Fitting a nanobody to a chemoreceptor zinc-binding domain

How can one protein grip a surface where oily and charged side chains sit side by side? This site, on a chemoreceptor zinc-binding domain from an unclassified Paracoccaceae bacterium, mixes tryptophan and leucine with arginine and acidic residues across helices and loops. A nanobody must cover the nonpolar parts without stranding the charges. Every structure and binding effect described here is computed, not measured.

The target sequence is: MVDVVAAKQEITDAIGAHGTWKMRLQTAAQTGRLQGRAVDLARDDLCRFGQWLGGLPPEMAGTDTAREVKRLHREFHNLAGGVARQVEAGDTAGARATLETGQLGECSTQLARALTSWKMALR

The starting nanobody is: QVKLEESGGGLVQAGGSLRLSCAASERTFSKLAAAWFRQAPGAEREFVAVITWDGRSAYYADSVKGRFTISRDNAKVTVYLQMNNLKREDTAVYFCAVSKDFDMIAVKGFYDYWGQGTQVTVSS

Predicted starting complex, target first:
């Protein structure tokens, strides 16, 4: 049994959290200071939303919507990890250039759209 | 500065129970997520459980789900870890930690303040 109210709250908080990460990475690329390690930021299973996704019941986890969200979430962490690795290596100019490609921002927008659709589909 | 002090550790037989406590020095504790981490000999410190500042939501490492329960009492400025059906692999130093950031919950680098740890030893 999925608690729909709780699921909607997790999805809502995930939209905010992943949007915040874009700004955090922009700041890190400017300052050269990264909170955490890039190897951890690249993992999609250490954040709150990743933990929630990993615990979904099979009937929810197997839906097209959940699979799409999982793919976008993993891609977001891969891209975020790439920027974080550049910052850790002292390559702030490279990190800024990578952010300027817009790939992370596009992924973030796609993830937010998928999450919003999922939230609306939950009755 | 939030100071954290763990207690309740000790020696327990496998299958037994322990309850850990972590007392905080500041009432600002009630605005922070509180977590337990553990470190076995030769291993990196690993996430065990976290609870939201208001106590309404908790998340657990897979290895402890169904056996451990995190709770908090903000009036007593304390977080607890009830550990049931203990196993030898639960042997570790257990650390209390707090964070304003409730996103990267399983990453030790996102916790701002840490206790000194309390030893839990599970014998066969």
């Amino acid at each position: 049994m999925v608690d729909v109210v709780a699921a909607k709250q997790e999805i809502t908080d995930a939209i905010g959290a992943h949007g915040t990460w874009k700004m955090r990475l922009q700041t890190a690329a400017q300052t050269g200071r990264l909170q955490g390690r890039a190897v951890d930021l690249a993992r999609d299973d250490l954040c709150r939303f990743g933990q929630w996704l990993g615990g979904l019941p099979p009937e929810m986890a197997g839906t097209d919507t959940a699979r799409e969200v999982k793919r976008l979430h993993r891609e977001f962490h891969n891209l975020a990890g790439g920027v974080a690795r550049q910052v850790e290596a002292g390559d702030t100019a490279g990190a800024r250039a990578t952010l300027e490609t817009g790939q992370l921002g596009e992924c973030s927008t796609q993830l937010a759209r998928a999450l919003t659709s999922w939230k609306m589909a939950l009755r | 500065q939030v100071k954290l002090e763990e207690s309740g550790g000790g020696l327990v037989q496998a299958g037994g129970s322990l309850r850990l406590s972590c007392a905080a020095s500041e009432r600002t504790f009630s605005k922070l997520a509180a977590a337990w981490f553990r470190q076995a000999p030769g291993a990196e410190r690993e996430f065990v459980a976290v609870i939201t500042w208001d106590g309404r939501s908790a998340y657990y490492a897979d290895s402890v789900k169904g056996r451990f329960t995190i709770s908090r009492d903000n009036a007593k400025v304390t977080v607890y870890l009830q550990m049931n059906n203990l196993k030898r692999e639960d042997t570790a130093v257990y650390f209390c930690a707090v964070s304003k950031d409730f996103d990267m919950i399983a990453v030790k680098g996102f916790y701002d303040y840490w206790g000194q740890g309390t030893q839990v030893t599970v014998s066969s």

Residues are numbered sequentially along each chain, without an antibody numbering scheme. Each mutant is built from and compared with the reference, the best design so far, which is initially the starting nanobody.

Is binding lost with Ala106Leu? No, it is predicted to be preserved. This CDR3 position keeps its backbone hydrogen bond and packing with target Leu46. Leucine also reaches target Gln51, but binder Ile105 loses that contact, so the exchange may be even. The reference keeps alanine.

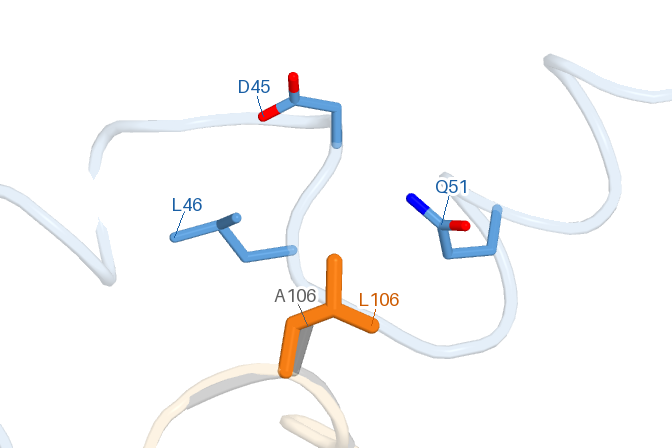
Ala106Leu beside target Asp45, Leu46 and Gln51, with the old side chain gray, the new one orange and target residues blue. Only one of the repeated predictions is pictured each time, with dashes for its possible hydrogen bonds; the description keeps to bonds found in a majority of the models.

Does Gly109Pro cost anything in binding? Yes, the predicted loss is large. The CDR3 glycine only grazes target Gln35, yet the mutant has no reliable bound pose. Proline restricts the backbone and removes its amide hydrogen, which this stretch of loop may not tolerate.

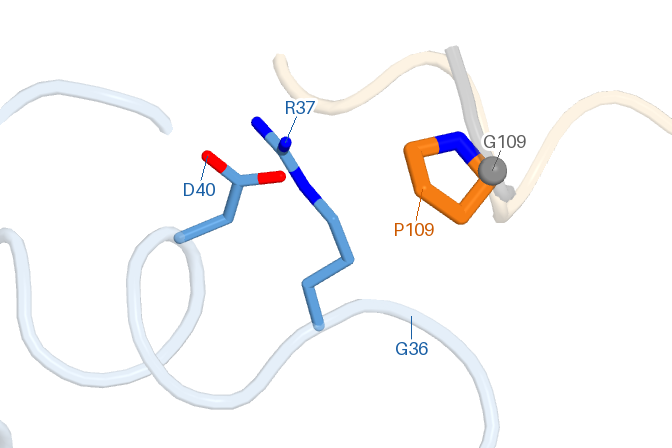
Gly109Pro laid onto the reference pose, near target Gly36, Arg37 and Asp40.

Which binds more strongly, Phe102Leu or the reference? Neither; they look equivalent in the prediction. The CDR3 phenylalanine rests against target Arg48, whereas leucine hardly reaches it. The aromatic ring seems dispensable, though the reference retains it.

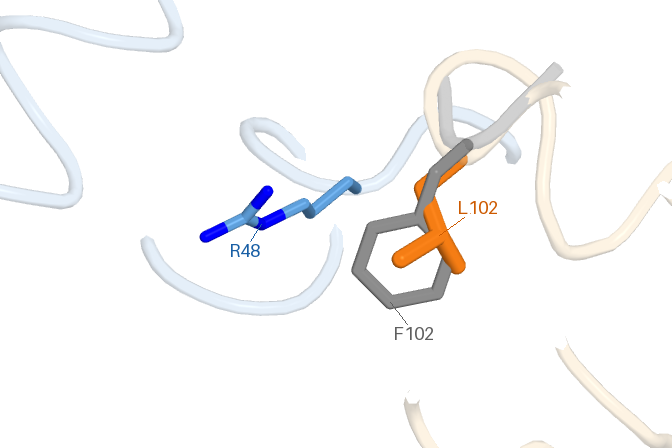
Phe102Leu beside target Arg48.

Does binding decline with Asp103Ile? Yes, it is predicted to fall sharply. In CDR3, both residues contact target Ala17 and pair backbones with target Arg48. Isoleucine adds packing against target Thr20 and Trp21 but gives up the hydrogen bond to Trp21. The salt bridge from binder framework Glu44 to target Arg37 also disappears. Extra nonpolar contact apparently cannot replace these polar links.

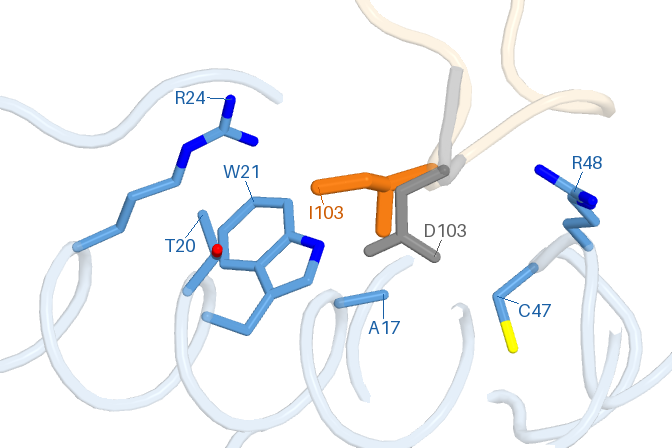
Asp103Ile among target Ala17, Thr20, Trp21 and Arg48.

Is there a price for Phe110Leu? Yes, computed binding is much weaker. The CDR3 phenylalanine lies against target Trp21, Gln35, Gly36 and Leu41, while the mutant cannot be placed with confidence. Leucine is also nonpolar, but probably lacks the breadth to span this patch.

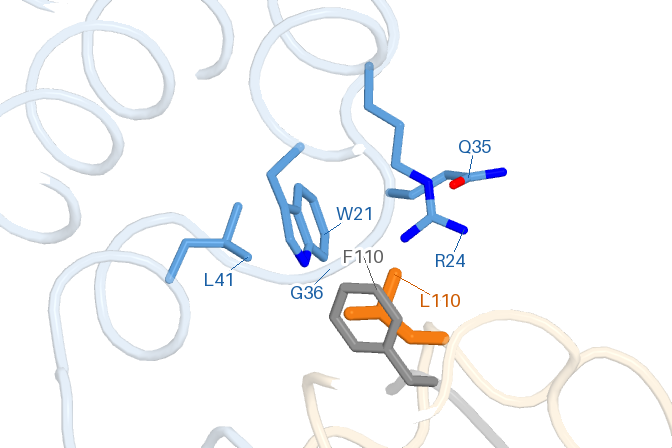
Phe110Leu near target Trp21, Gln35, Gly36 and Leu41.

How does Phe102Ser rank against the reference? The reference is predicted to bind more strongly. Serine, like leucine, makes only marginal contact with target Arg48, so contacts alone do not explain their different outcomes. A small, uncharged side chain may simply offer the arginine too little.

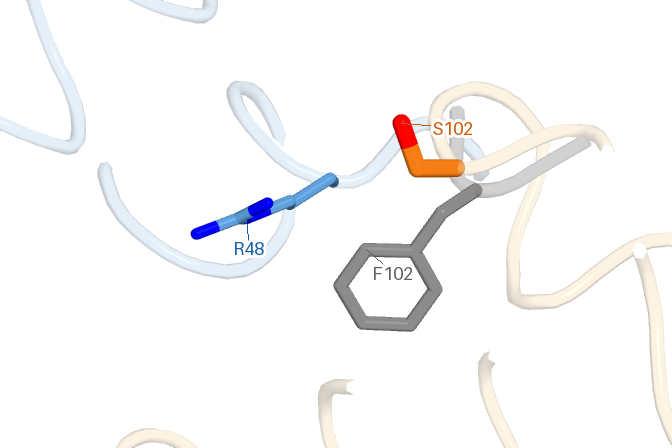
Phe102Ser beside target Arg48.

Is binding lost with Ile105Tyr? Yes, the modelled decline is steep. This CDR3 isoleucine fits against target Arg48 and Gln51, and tyrosine leaves no convincing pose. A long, rigid ring may be the wrong shape for the space.

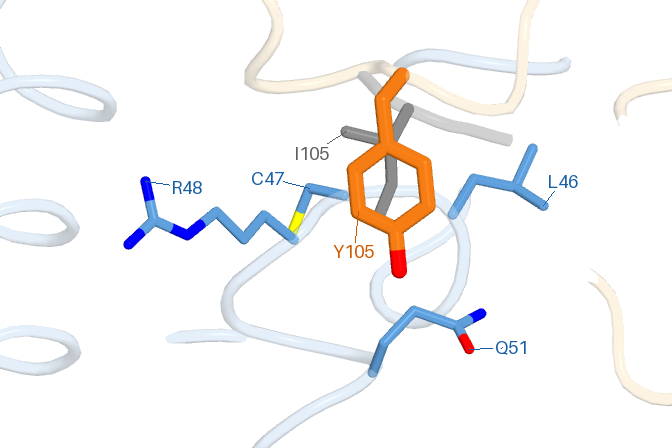
Ile105Tyr near target Leu46, Cys47, Arg48 and Gln51.

Does Tyr59Asp cost any binding? Yes, a great deal, by prediction. This CDR2 tyrosine hydrogen-bonds to target Glu10 and Arg48 and also leans on the arginine. The mutant's placement is uncertain. Aspartate could in principle pair with Arg48, but it is short and may be repelled by Glu10.

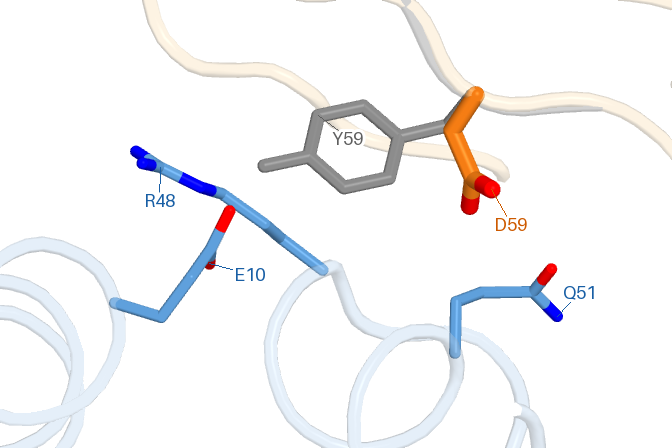
Tyr59Asp laid onto the reference pose, near target Glu10, Arg48 and Gln51.

Which is the stronger binder, Met104Tyr or the reference? The reference, by a wide predicted margin. The CDR3 methionine nestles among target Trp21, Leu41, Leu46 and Cys47, and no dependable pose emerges with tyrosine. This nonpolar pocket probably accepts a flexible chain more readily than a bulky ring with a hydroxyl.

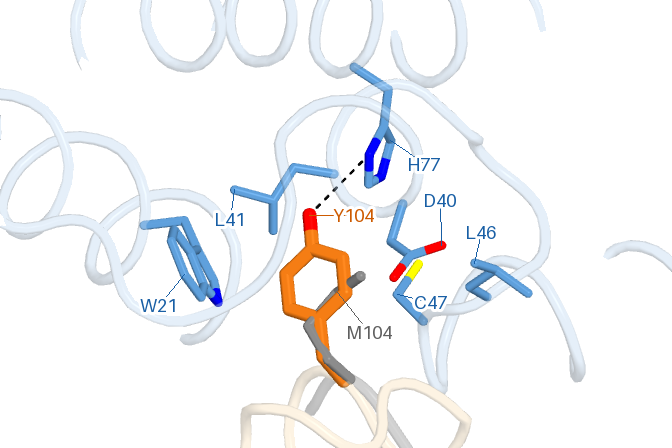
Met104Tyr among target Trp21, Leu41, Leu46 and Cys47.

Does binding suffer with Tyr59Leu? Yes, it is expected to drop heavily. Leucine cannot make tyrosine's side-chain hydrogen bonds to target Glu10 and Arg48, and the pose is again unresolved. Taken with aspartate, this suggests that neither charge nor nonpolar bulk replaces tyrosine's ring and hydroxyl.

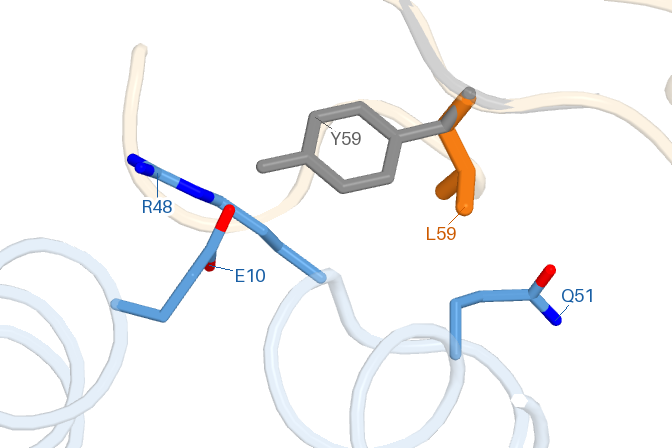
Tyr59Leu laid onto the reference pose, near target Glu10, Arg48 and Gln51.

Does Ala106Met cost anything? No, it is predicted to gain binding. Methionine keeps the backbone bond and packing with target Leu46, and takes over the contact with target Gln51 from binder Ile105. Leucine does the same without benefit, so the contacts do not explain the gain; an unbranched chain may settle more comfortably. This mutant becomes the reference.

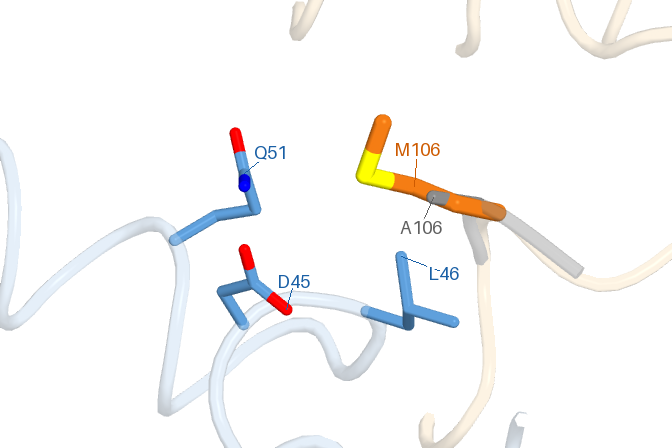
Ala106Met beside target Asp45, Leu46 and Gln51.

How does Gly109Glu compare with the new reference? The mutant appears stronger in the prediction. Where glycine only brushes target Gln35, glutamate forms a hydrogen bond involving the backbone and packs against target Gly36. These gains seem to outweigh two like-charge approaches: Glu109 to target Asp40, and binder Lys108 to target Arg37. Proline's result therefore does not mean that glycine is required. Gly109Glu joins Ala106Met in the reference.

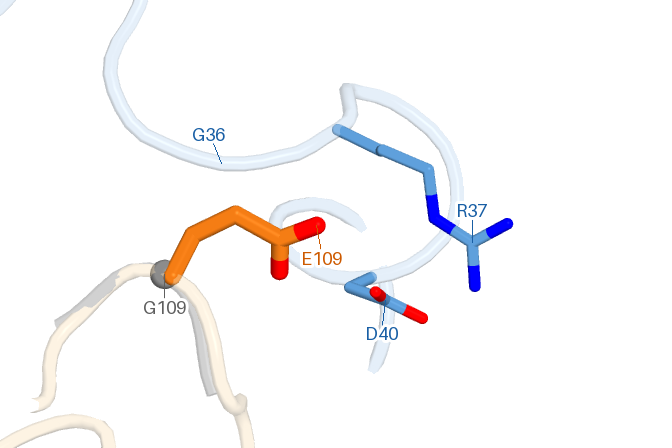
Gly109Glu near target Gly36, Arg37 and Asp40.

Is binding lost with Leu32Tyr? No, computed binding stays about level. Neither side chain at this CDR1 position makes lasting contact with the target, which likely explains the indifference. Leucine stays.

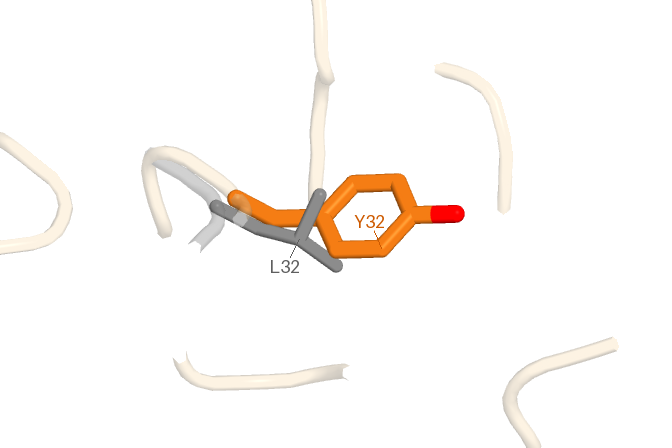
Leu32Tyr, with no target residue close enough to be drawn.

Does Ile105Val carry a cost? Yes, predicted binding weakens. In the current reference, isoleucine packs against target Cys47 and Arg48 and makes a backbone bond with target Leu46. Valine, one carbon smaller, keeps only the Arg48 contact. Binder Ser57 gains a hydrogen bond to target Glu10 and Lys108 no longer crowds Arg37, but these evidently do not compensate. With tyrosine also disfavored, the position seems to need a close fit.

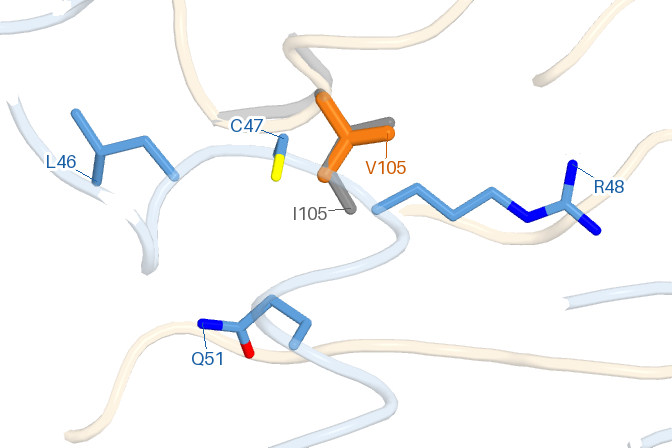
Ile105Val near target Leu46, Cys47, Arg48 and Gln51.

Which binds more strongly, Phe102Glu or the reference? The mutant is predicted to be stronger. Packing against target Arg48 gives way to a salt bridge with it. Complementing the arginine's charge appears more useful than covering it, and neither leucine nor serine can do that. The substitution is kept.

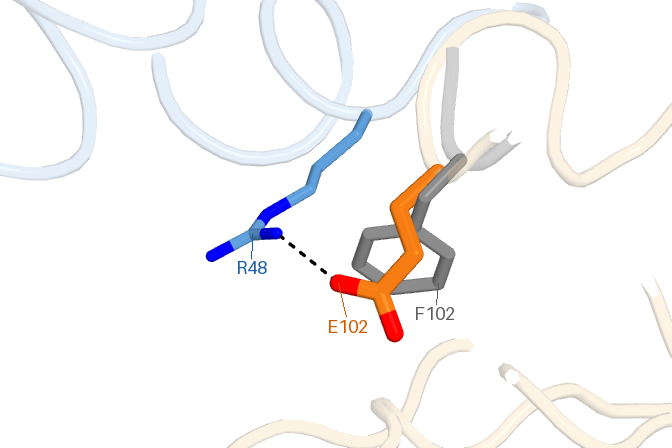
Phe102Glu beside target Arg48.

The best design overall is Phe102Glu + Ala106Met + Gly109Glu. It has a confidently modelled interface and is predicted to bind far better than the starting nanobody.

Its sequence is: QVKLEESGGGLVQAGGSLRLSCAASERTFSKLAAAWFRQAPGAEREFVAVITWDGRSAYYADSVKGRFTISRDNAKVTVYLQMNNLKREDTAVYFCAVSKDEDMIMVKEFYDYWGQGTQVTVSS

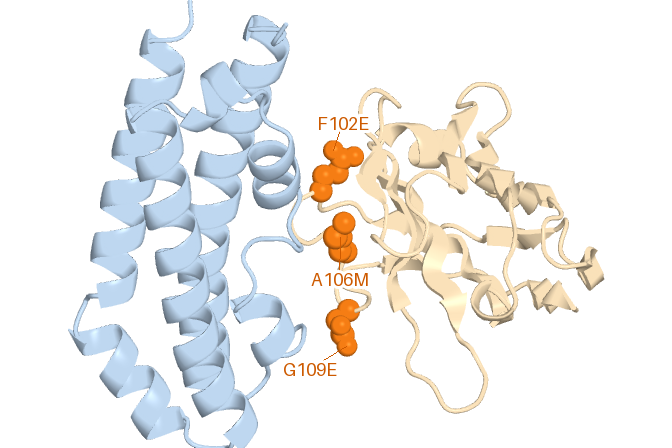
The final complex, with the target pale blue, the binder pale orange and the side chains of Phe102Glu + Ala106Met + Gly109Glu as orange spheres.

What, then, does this target want? The predictions favor a CDR3 with well-fitted nonpolar side chains: binder Met104 and Phe110 against target Trp21 and Leu41, Ile105 against Cys47 and Arg48, and Met106 against Leu46 and Gln51. Val107, never varied, also covers Leu46. Backbone hydrogen bonds tie binder positions 103 and 106 to target Arg48 and Leu46.

Around this core, the predictions favor acidic residues. Binder Glu102 pairs with target Arg48, Asp103 hydrogen-bonds to Trp21, and Glu109 meets Gln35 and Gly36 despite nearby Asp40. The untested binder residues Asp101 and Glu44 pair with target Arg24 and Arg37. Tyrosine is preferred at binder position 59, although in the final model it rests on target Gln51 instead of making its original hydrogen bonds.

The same predictions argue against aspartate or leucine at binder position 59, serine at 102, isoleucine at 103, tyrosine at 104 or 105, proline at 109, and smaller side chains at 105 or 110.